The target is D-aminoacyl-tRNA deacylase from Chromohalobacter salexigens, an enzyme that removes D-amino acids mistakenly attached to tRNA.

Target sequence: MRAVIQRVRHAGVDVDARTTGAIEQGLMVLVGVAPDDTQTRADKMLHKLLGLRVFSDEAGKMNLNVQQVEGGLLLVPQFTLMANTTKGLRPGFDGAAPPAHGEALFDYLVAQARHAWPYVATGEFGADMQVSLLNDGPVTFIVET

The site of interest combines a target helix bearing R41, K44, H47 and K48, the nearby loop residue L52, and the target's C-terminal strand, which runs T140, F141, I142, V143, E144 and T145. The binder is a minibinder of 86 residues.

Starting sequence: GIFRYASAAGIIDFRYVVRNVNGGRTLDVEASVDGRVYIYVYDLAEVDDPSLSEDEVVRLLAADAAERFEAARGLKLTFLERSDDQ

In silico complex, binder last:
Amino acid sequence: MRAVIQRVRHAGVDVDARTTGAIEQGLMVLVGVAPDDTQTRADKMLHKLLGLRVFSDEAGKMNLNVQQVEGGLLLVPQFTLMANTTKGLRPGFDGAAPPAHGEALFDYLVAQARHAWPYVATGEFGADMQVSLLNDGPVTFIVET
Amino acid sequence: GIFRYASAAGIIDFRYVVRNVNGGRTLDVEASVDGRVYIYVYDLAEVDDPSLSEDEVVRLLAADAAERFEAARGLKLTFLERSDDQ
């Protein structure tokens, strides 16, 4: 499972001019599912998302996780994260899960996140999404499980 | 611990730690370049070879993380050294 994680002042997802999810301070997370991904890899991803110390403490050091700042998680499905461009400029997507598996693992990740944390918002799997964000930093992490 | 590489972007340090997560042994490998942080997470059980020590498994998985980083960044990494703490 691959994630691109951005620390944000705020972020949101719109589909056809409706908001499907929004957060204030927190993490905006683009999620790509690999064909061989499992619930165990999703659990490890969630553990990392909740535990990453990327928020400033009183001394201005990145020592606080998203839970310690009462921040949001915005989880957005993004199969293009599994793109392979090593052979040219046209991306190959053989590294992305089939849609049914991708949706099942994304829904599992969202369910586990909502069980662990109250401030979880989502995109919409398979929708044409408009993602807005204000990256706070910038701070960007790439996590692969 | 740290695996240090040379690249066209300068020195790239792959900081690693092994920990217990949800009853399994997990390797985290972290590198950064140009203000981006890459984290590769492995289950040590993914290397199904009983002849290998945990340290040998860590070396194999850290090398895989370096290859993934090379692919993601379009950088060639040349191994310099390993440090077991810091």

Every complex described here is a computed model, and every binding outcome is a prediction drawn from such models rather than a measurement. Each candidate is made from the current lead and compared with it, beginning with the starting design.

What happens when the binder takes D28→N in its third strand, V37→A in its fourth and E46→K in a loop? This candidate is predicted to bind worse, and the starting design stays. Neither has a reliable placement on the target, so contacts cannot explain the result. Removing two acids and adding a lysine may be a poor match for a basic helix, but the three substitutions are not tested apart.

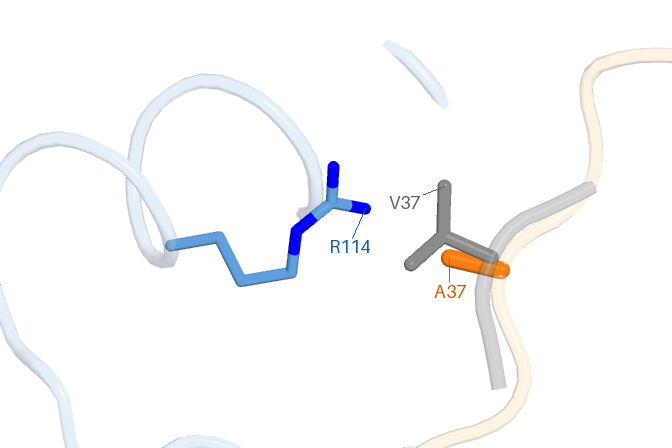
V37→A near target R114, with the old binder laid onto the new pose; in close-ups the old side chain is gray, the new one orange and target residues blue. Dashes in these pictures mark polar contacts in a single prediction; the text goes by what most predictions agree on, which may be fewer bonds.

How does the binder fare with Y38→T and I39→L in the fourth strand, plus E46→D? Predicted binding is worse, and none of them is kept. Together they remove an aromatic ring, move a side-chain branch and shorten an acid. The modeled complex remains too uncertain to show which matters.

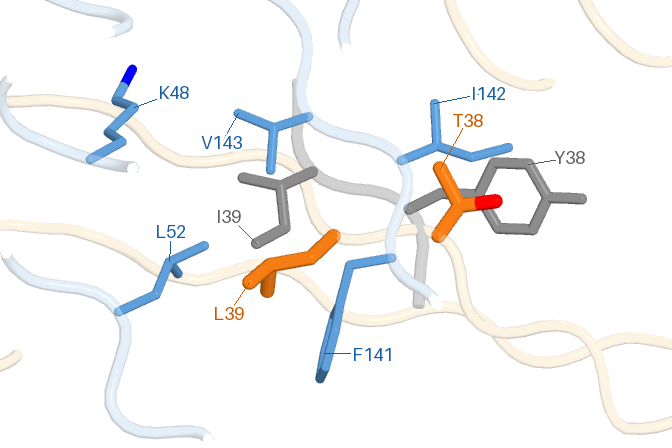
I39→L and Y38→T, with target K48, L52, F141, I142 and V143.

What about Y38→M and D43→K in the fourth strand, with A71→R in the binder's helix? These too are predicted to bind worse than the start and are dropped. The binder again becomes more positive, a possible liability near lysines and arginine, though there is no dependable structure to support that reading.

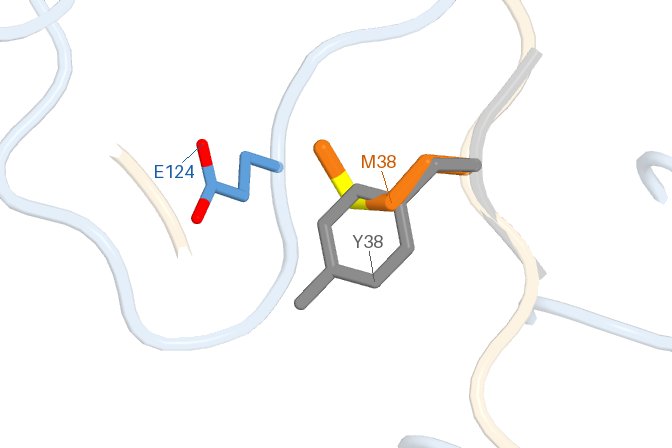
Y38→M near target E124, with the old binder laid onto the new pose.

Does A66→I, alone in the binder's helix, make a difference? The prediction is about the same, so the starting design remains the current lead. The larger side chain finds no consistent partner on the target, which may be why its extra hydrophobic surface counts for little.

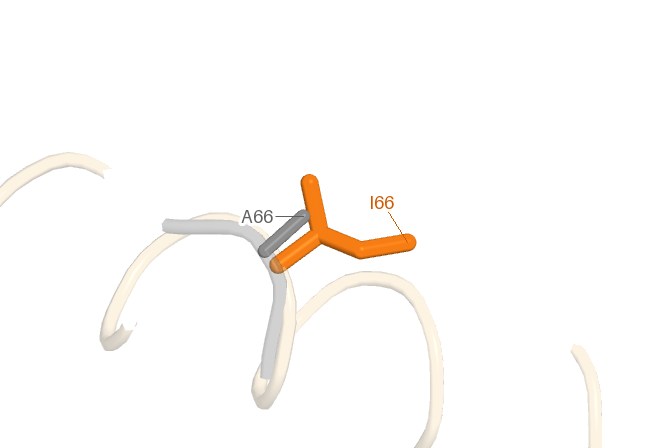
A66→I, with no target residue near enough to be drawn.

What does I39→Q do in the fourth strand? The candidate is predicted to bind worse, and isoleucine stays. No trustworthy contacts are available for either version. In general, a β-branched hydrophobic residue suits a strand better than a flexible polar one, and that could contribute here.

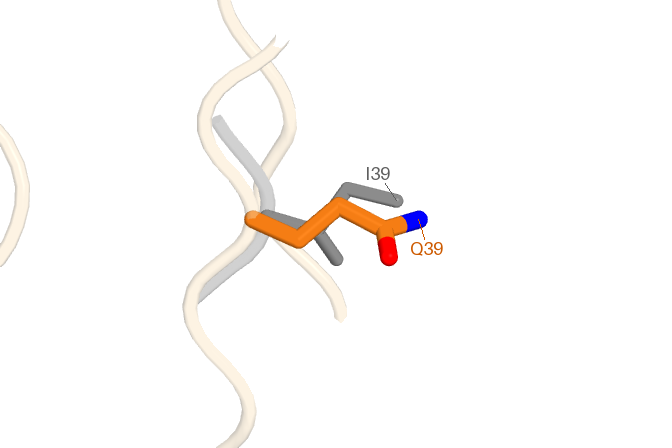
I39→Q, with the old binder laid onto the new pose and no target residue within drawing range.

And V37→W, on the same face of that strand? Modeled binding is worse, so valine is retained. The binder's position is still unresolved, leaving the cause open. Tryptophan may simply be too bulky for a place occupied by a compact side chain.

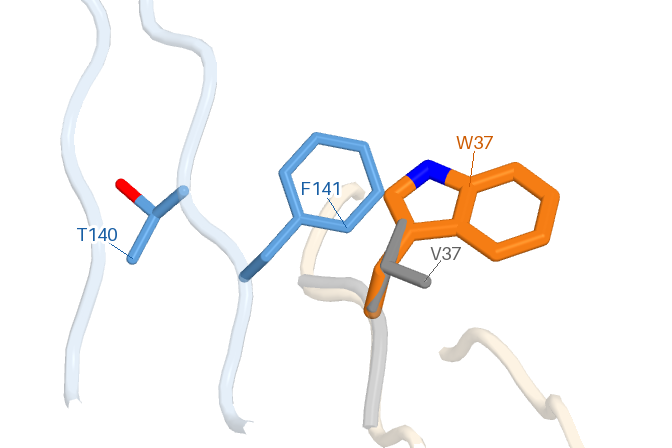
V37→W, with target T140 and F141.

What follows from the single loop substitution E46→Q? It is predicted to bind worse than the start and is set aside. Glutamine has nearly the shape of glutamate without its charge, which suggests that negative charge helps this version of the binder. The models are too unsure to identify a partner.

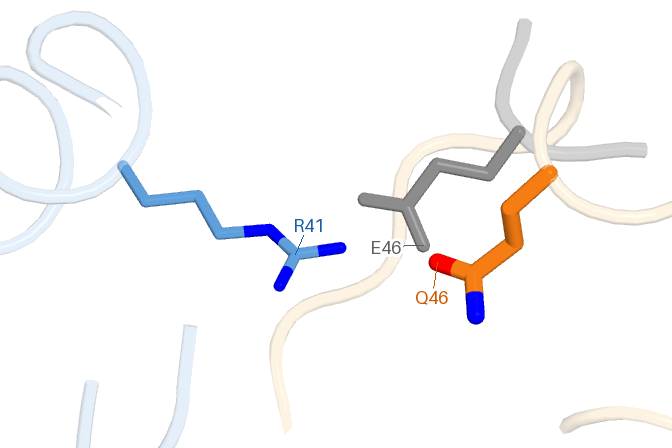
E46→Q, with target R41.

How does R36→I in the fourth strand compare? This candidate is predicted to bind better and becomes the current lead. Where the arginine version had no reliable placement, binder I36 now rests against target I142. Isoleucine plausibly helps by matching one hydrophobic side chain with another, by favoring strand geometry and by removing a positive charge from a binder that faces a basic site.

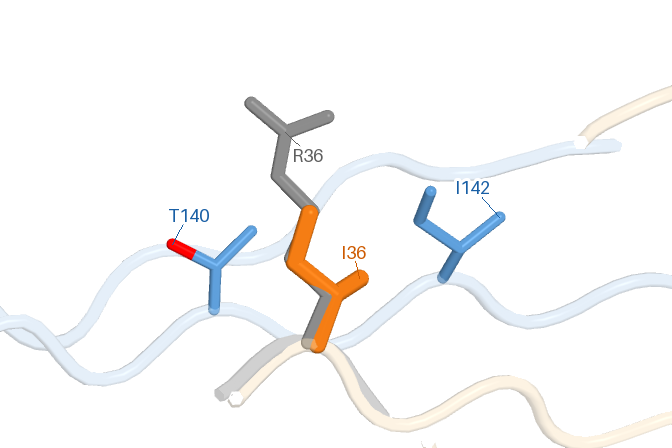
R36→I, with target T140 and I142.

With I36 in the binder, what is the effect of T26→D in the third strand? Predicted binding is far better, and the substitution is carried forward. Threonine only grazed target K44, whereas aspartate lies against it and forms a salt bridge. Binder V41 also gains contact with target K48, so the new charge pair seems to settle the binder's sheet against the target helix.

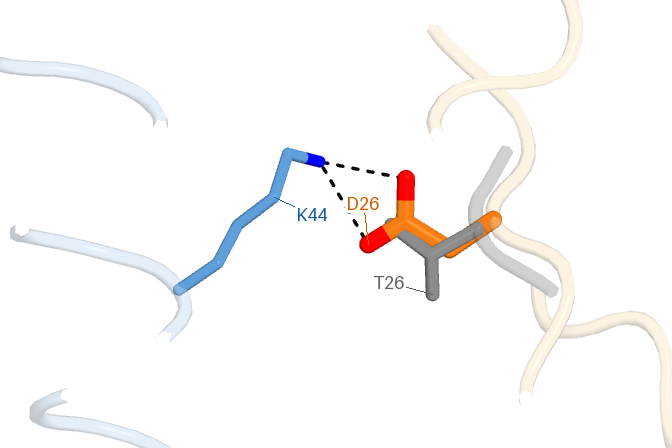
T26→D, with target K44.

What if the fourth strand takes D43→R? The candidate is predicted to bind far worse, and aspartate stays. Binder D43 makes only glancing contact with target K44, yet with arginine the whole complex becomes uncertain. A long positive side chain beside that lysine probably repels it, so even a lightly engaged position can be sensitive to charge.

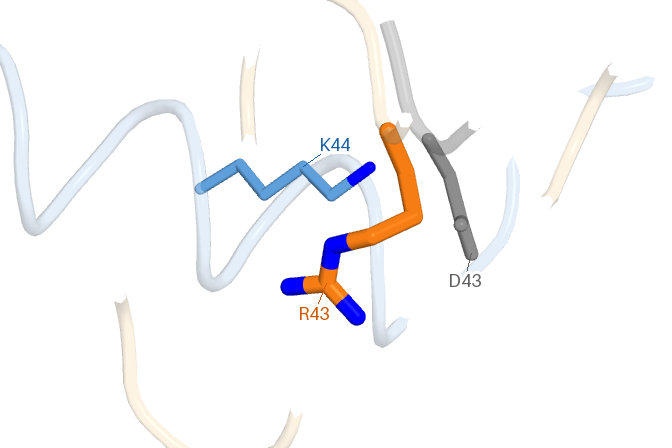
D43→R, with target K44.

Back in the third strand, how does D26→S fare? Far worse binding is predicted, so the current lead keeps D26. Serine holds no lasting contact with the target, giving up both the packing and the salt bridge at target K44. Binder E46 also loses its bridge to target R41. Since serine and threonine both fall well short of aspartate, the charge appears to be what matters.

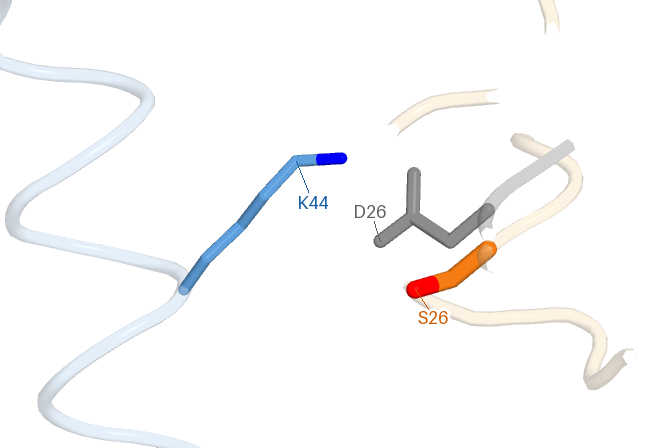
D26→S, with target K44.

What comes of Y40→S in the fourth strand? It is predicted to bind worse and is not kept. The tyrosine lies against target E144, which serine scarcely reaches. Both side chains carry a hydroxyl, so the loss likely reflects the broad packing surface of the ring.

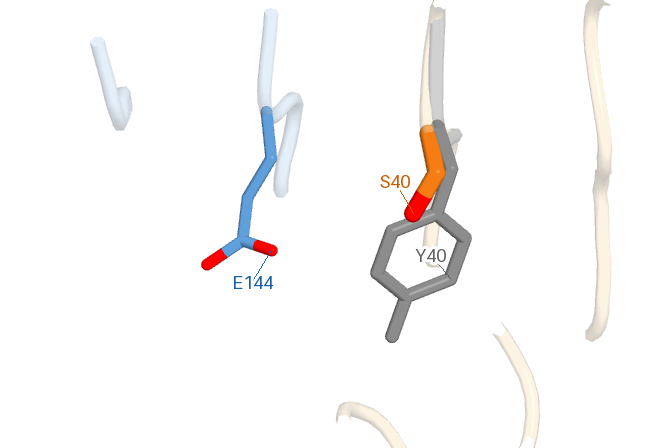
Y40→S, with target E144.

How does E46→Q behave now that the binder carries I36 and D26? Predicted binding is essentially unchanged, and the current lead keeps glutamate. Its salt bridge to target R41 disappears, and glutamine makes no regular contact in its place. That bridge seems dispensable here, although the same substitution hurt the starting design. The worth of a residue can depend on the rest of the binder.

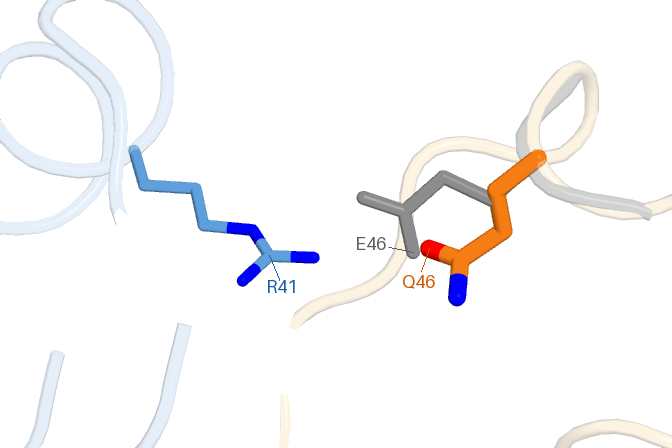
E46→Q in the binder carrying I36 and D26, with target R41.

What results from combining D28→Y in the third strand, I36→H in the fourth and E46→Y in the loop? The combination is predicted to bind far worse and is discarded. In the current lead, these positions pair with target K48, pack against target I142 and pair with target R41, respectively. The candidate has no credible placement at all. Losing two acids and a hydrophobic contact could explain that, but no single substitution can be blamed.

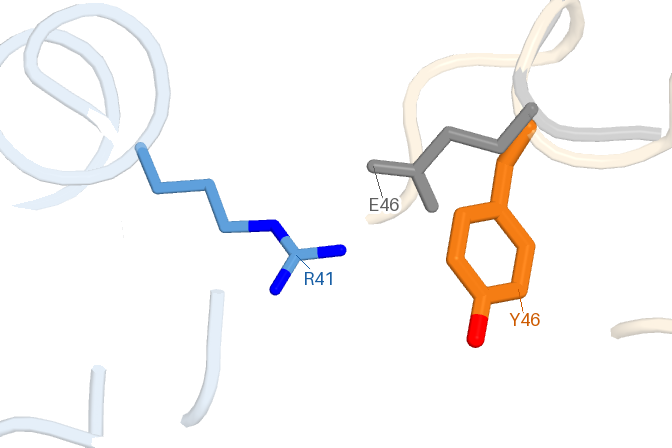
E46→Y near target R41, with the candidate laid onto the earlier design's pose.

What about R19→E, G24→S and V41→I, in the second, third and fourth strands? This candidate is predicted to bind better, and all three pass into the current lead. Binder R19 sat close to the like charge of target K48, and glutamate removes that opposition without forming a steady contact of its own. Binder S24 gains a hydrogen bond to target K44 that glycine lacked.

Binder I41 keeps valine's packing against target K48 and T145 and its backbone hydrogen bond with target E144, while also reaching target K44. Elsewhere, binder V21 comes to rest on target H47. Each change is chemically reasonable, but their shares of the gain are unknown.

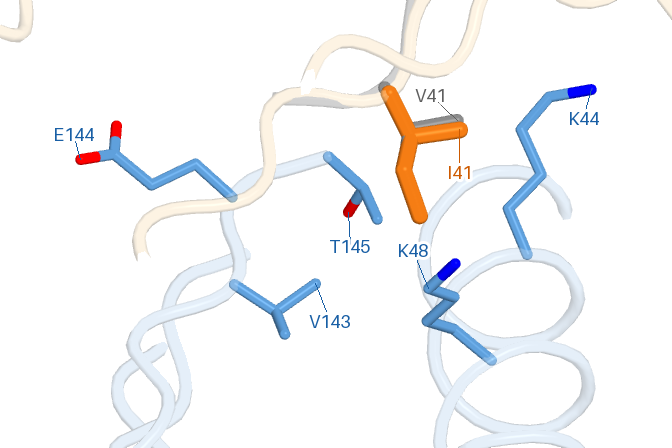
V41→I, with target K44, K48, V143, E144 and T145.

Does D28→E in the third strand shift the prediction? It comes out about level, and aspartate is retained. Either acid forms a salt bridge with target K48, although with glutamate binder I41 no longer packs against target K44. The flexible lysine can apparently accommodate both lengths of acid.

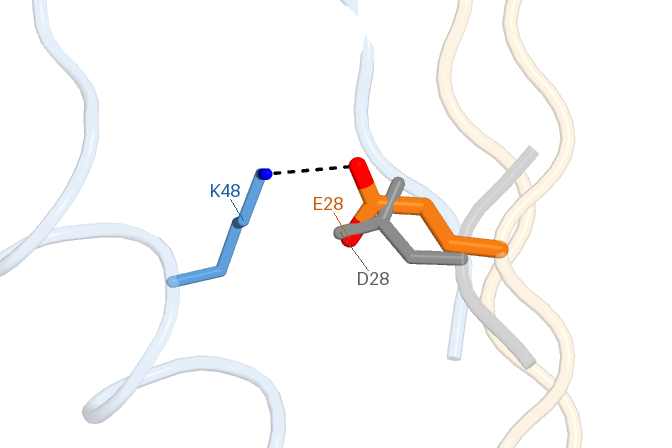
D28→E, with target K48.

What does I39→N do in the middle of the fourth strand? The candidate is predicted to bind worse, so isoleucine stays. Binder I39 nestles among target K48, F141 and V143. Asparagine keeps the V143 contact and the backbone hydrogen bonds to target I142 and E144, but trades the remaining packing for a hydrogen bond to K48. Binder V37 also loses its backbone bond to target T140. Along with the earlier glutamine result, this suggests that a polar amide cannot replace hydrophobic bulk here.

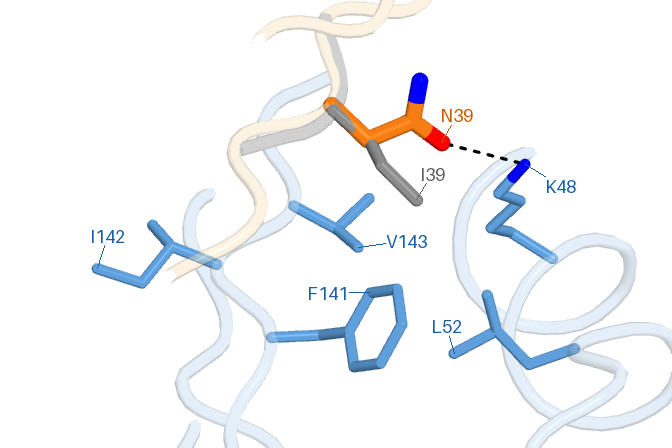
I39→N, with target K48, L52, F141, I142 and V143.

How do Y38→W and D43→E in the fourth strand fare alongside E46→Q? Modeled binding is far worse, and the current lead stands. Beforehand, binder Y38 leans on target I142, binder D43 lies against target K44, and binder E46 pairs with target R41. Afterward, the complex cannot be placed with confidence. Because E46→Q alone made little difference in the previous lead, suspicion falls on the two enlarged side chains, though neither is tested alone.

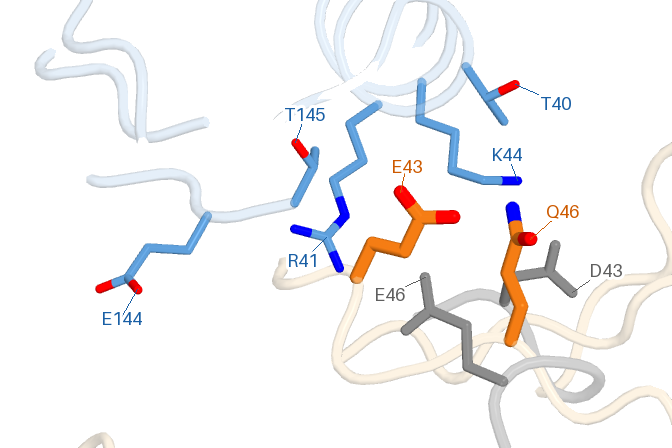
D43→E and E46→Q near target T40, R41, K44, E144 and T145, with the candidate laid onto the earlier design's pose.

What happens with V21→N, S24→Q and I41→H, across the second, third and fourth strands? This candidate is predicted to bind far worse and is not adopted. Binder N21 gives up valine's contact with target H47 and only brushes target K44. Binder Q24 still hydrogen-bonds to K44, and binder H41 keeps the same partners as isoleucine. Nearby, however, binder D26 stops packing against target K44, and binder I39 against target K48. The group seems to loosen the fit along the helix, with no one substitution shown to be responsible.

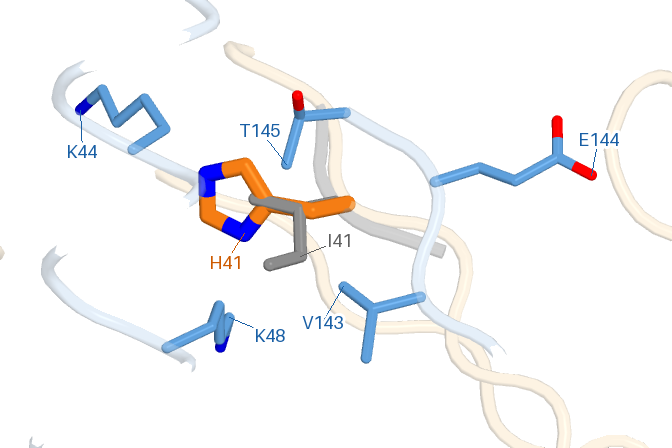
I41→H, with target K44, K48, V143, E144 and T145.

The best design overall carries R19→E, G24→S, T26→D, R36→I and V41→I. It is predicted to bind far better than the start, and its interface is modeled with confidence.

Final sequence: GIFRYASAAGIIDFRYVVENVNGSRDLDVEASVDGIVYIYIYDLAEVDDPSLSEDEVVRLLAADAAERFEAARGLKLTFLERSDDQ

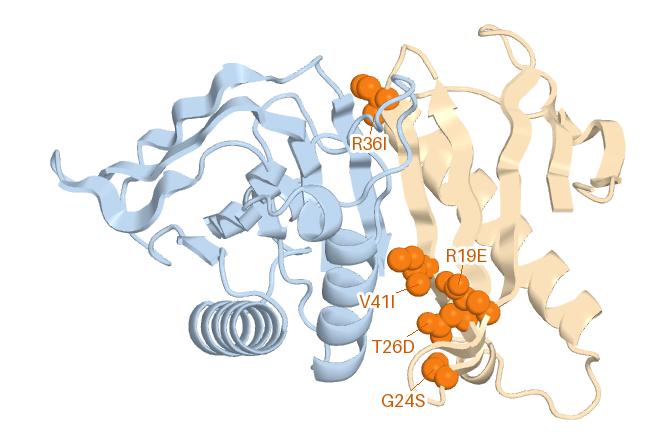
The whole final complex, with the target pale blue, the binder pale orange and the side chains that differ from the start as orange spheres.

The predictions favor a binder that pairs a strand with the target's C-terminal strand. Binder V37, I39 and I41 supply the backbone hydrogen bonds to target T140, I142 and E144, while their branched hydrophobic side chains pack against target F141, V143, T145 and the helix lysines. On the strand's other face, binder I36 and Y38 cover target I142, and the ring of binder Y40 meets target E144, which also forms a salt bridge with binder R68.

Toward the target helix, the models favor acids. The clearest case is binder D26 opposite target K44, while binder position 28 can meet target K48 with either aspartate or glutamate. Binder S24 and D43 also engage K44, and binder V21 adds a hydrophobic contact with target H47. The bridge from binder E46 to target R41 appears optional once I36 and D26 are present.

The predictions argue against arginine at binder positions 36 and 43, a small neutral residue at 26, polar amides at 39, serine in place of the ring at 40 and, with less structural support, tryptophan at 37. What they favor overall is a hydrophobic pairing strand flanked by acids that reach the target's lysines.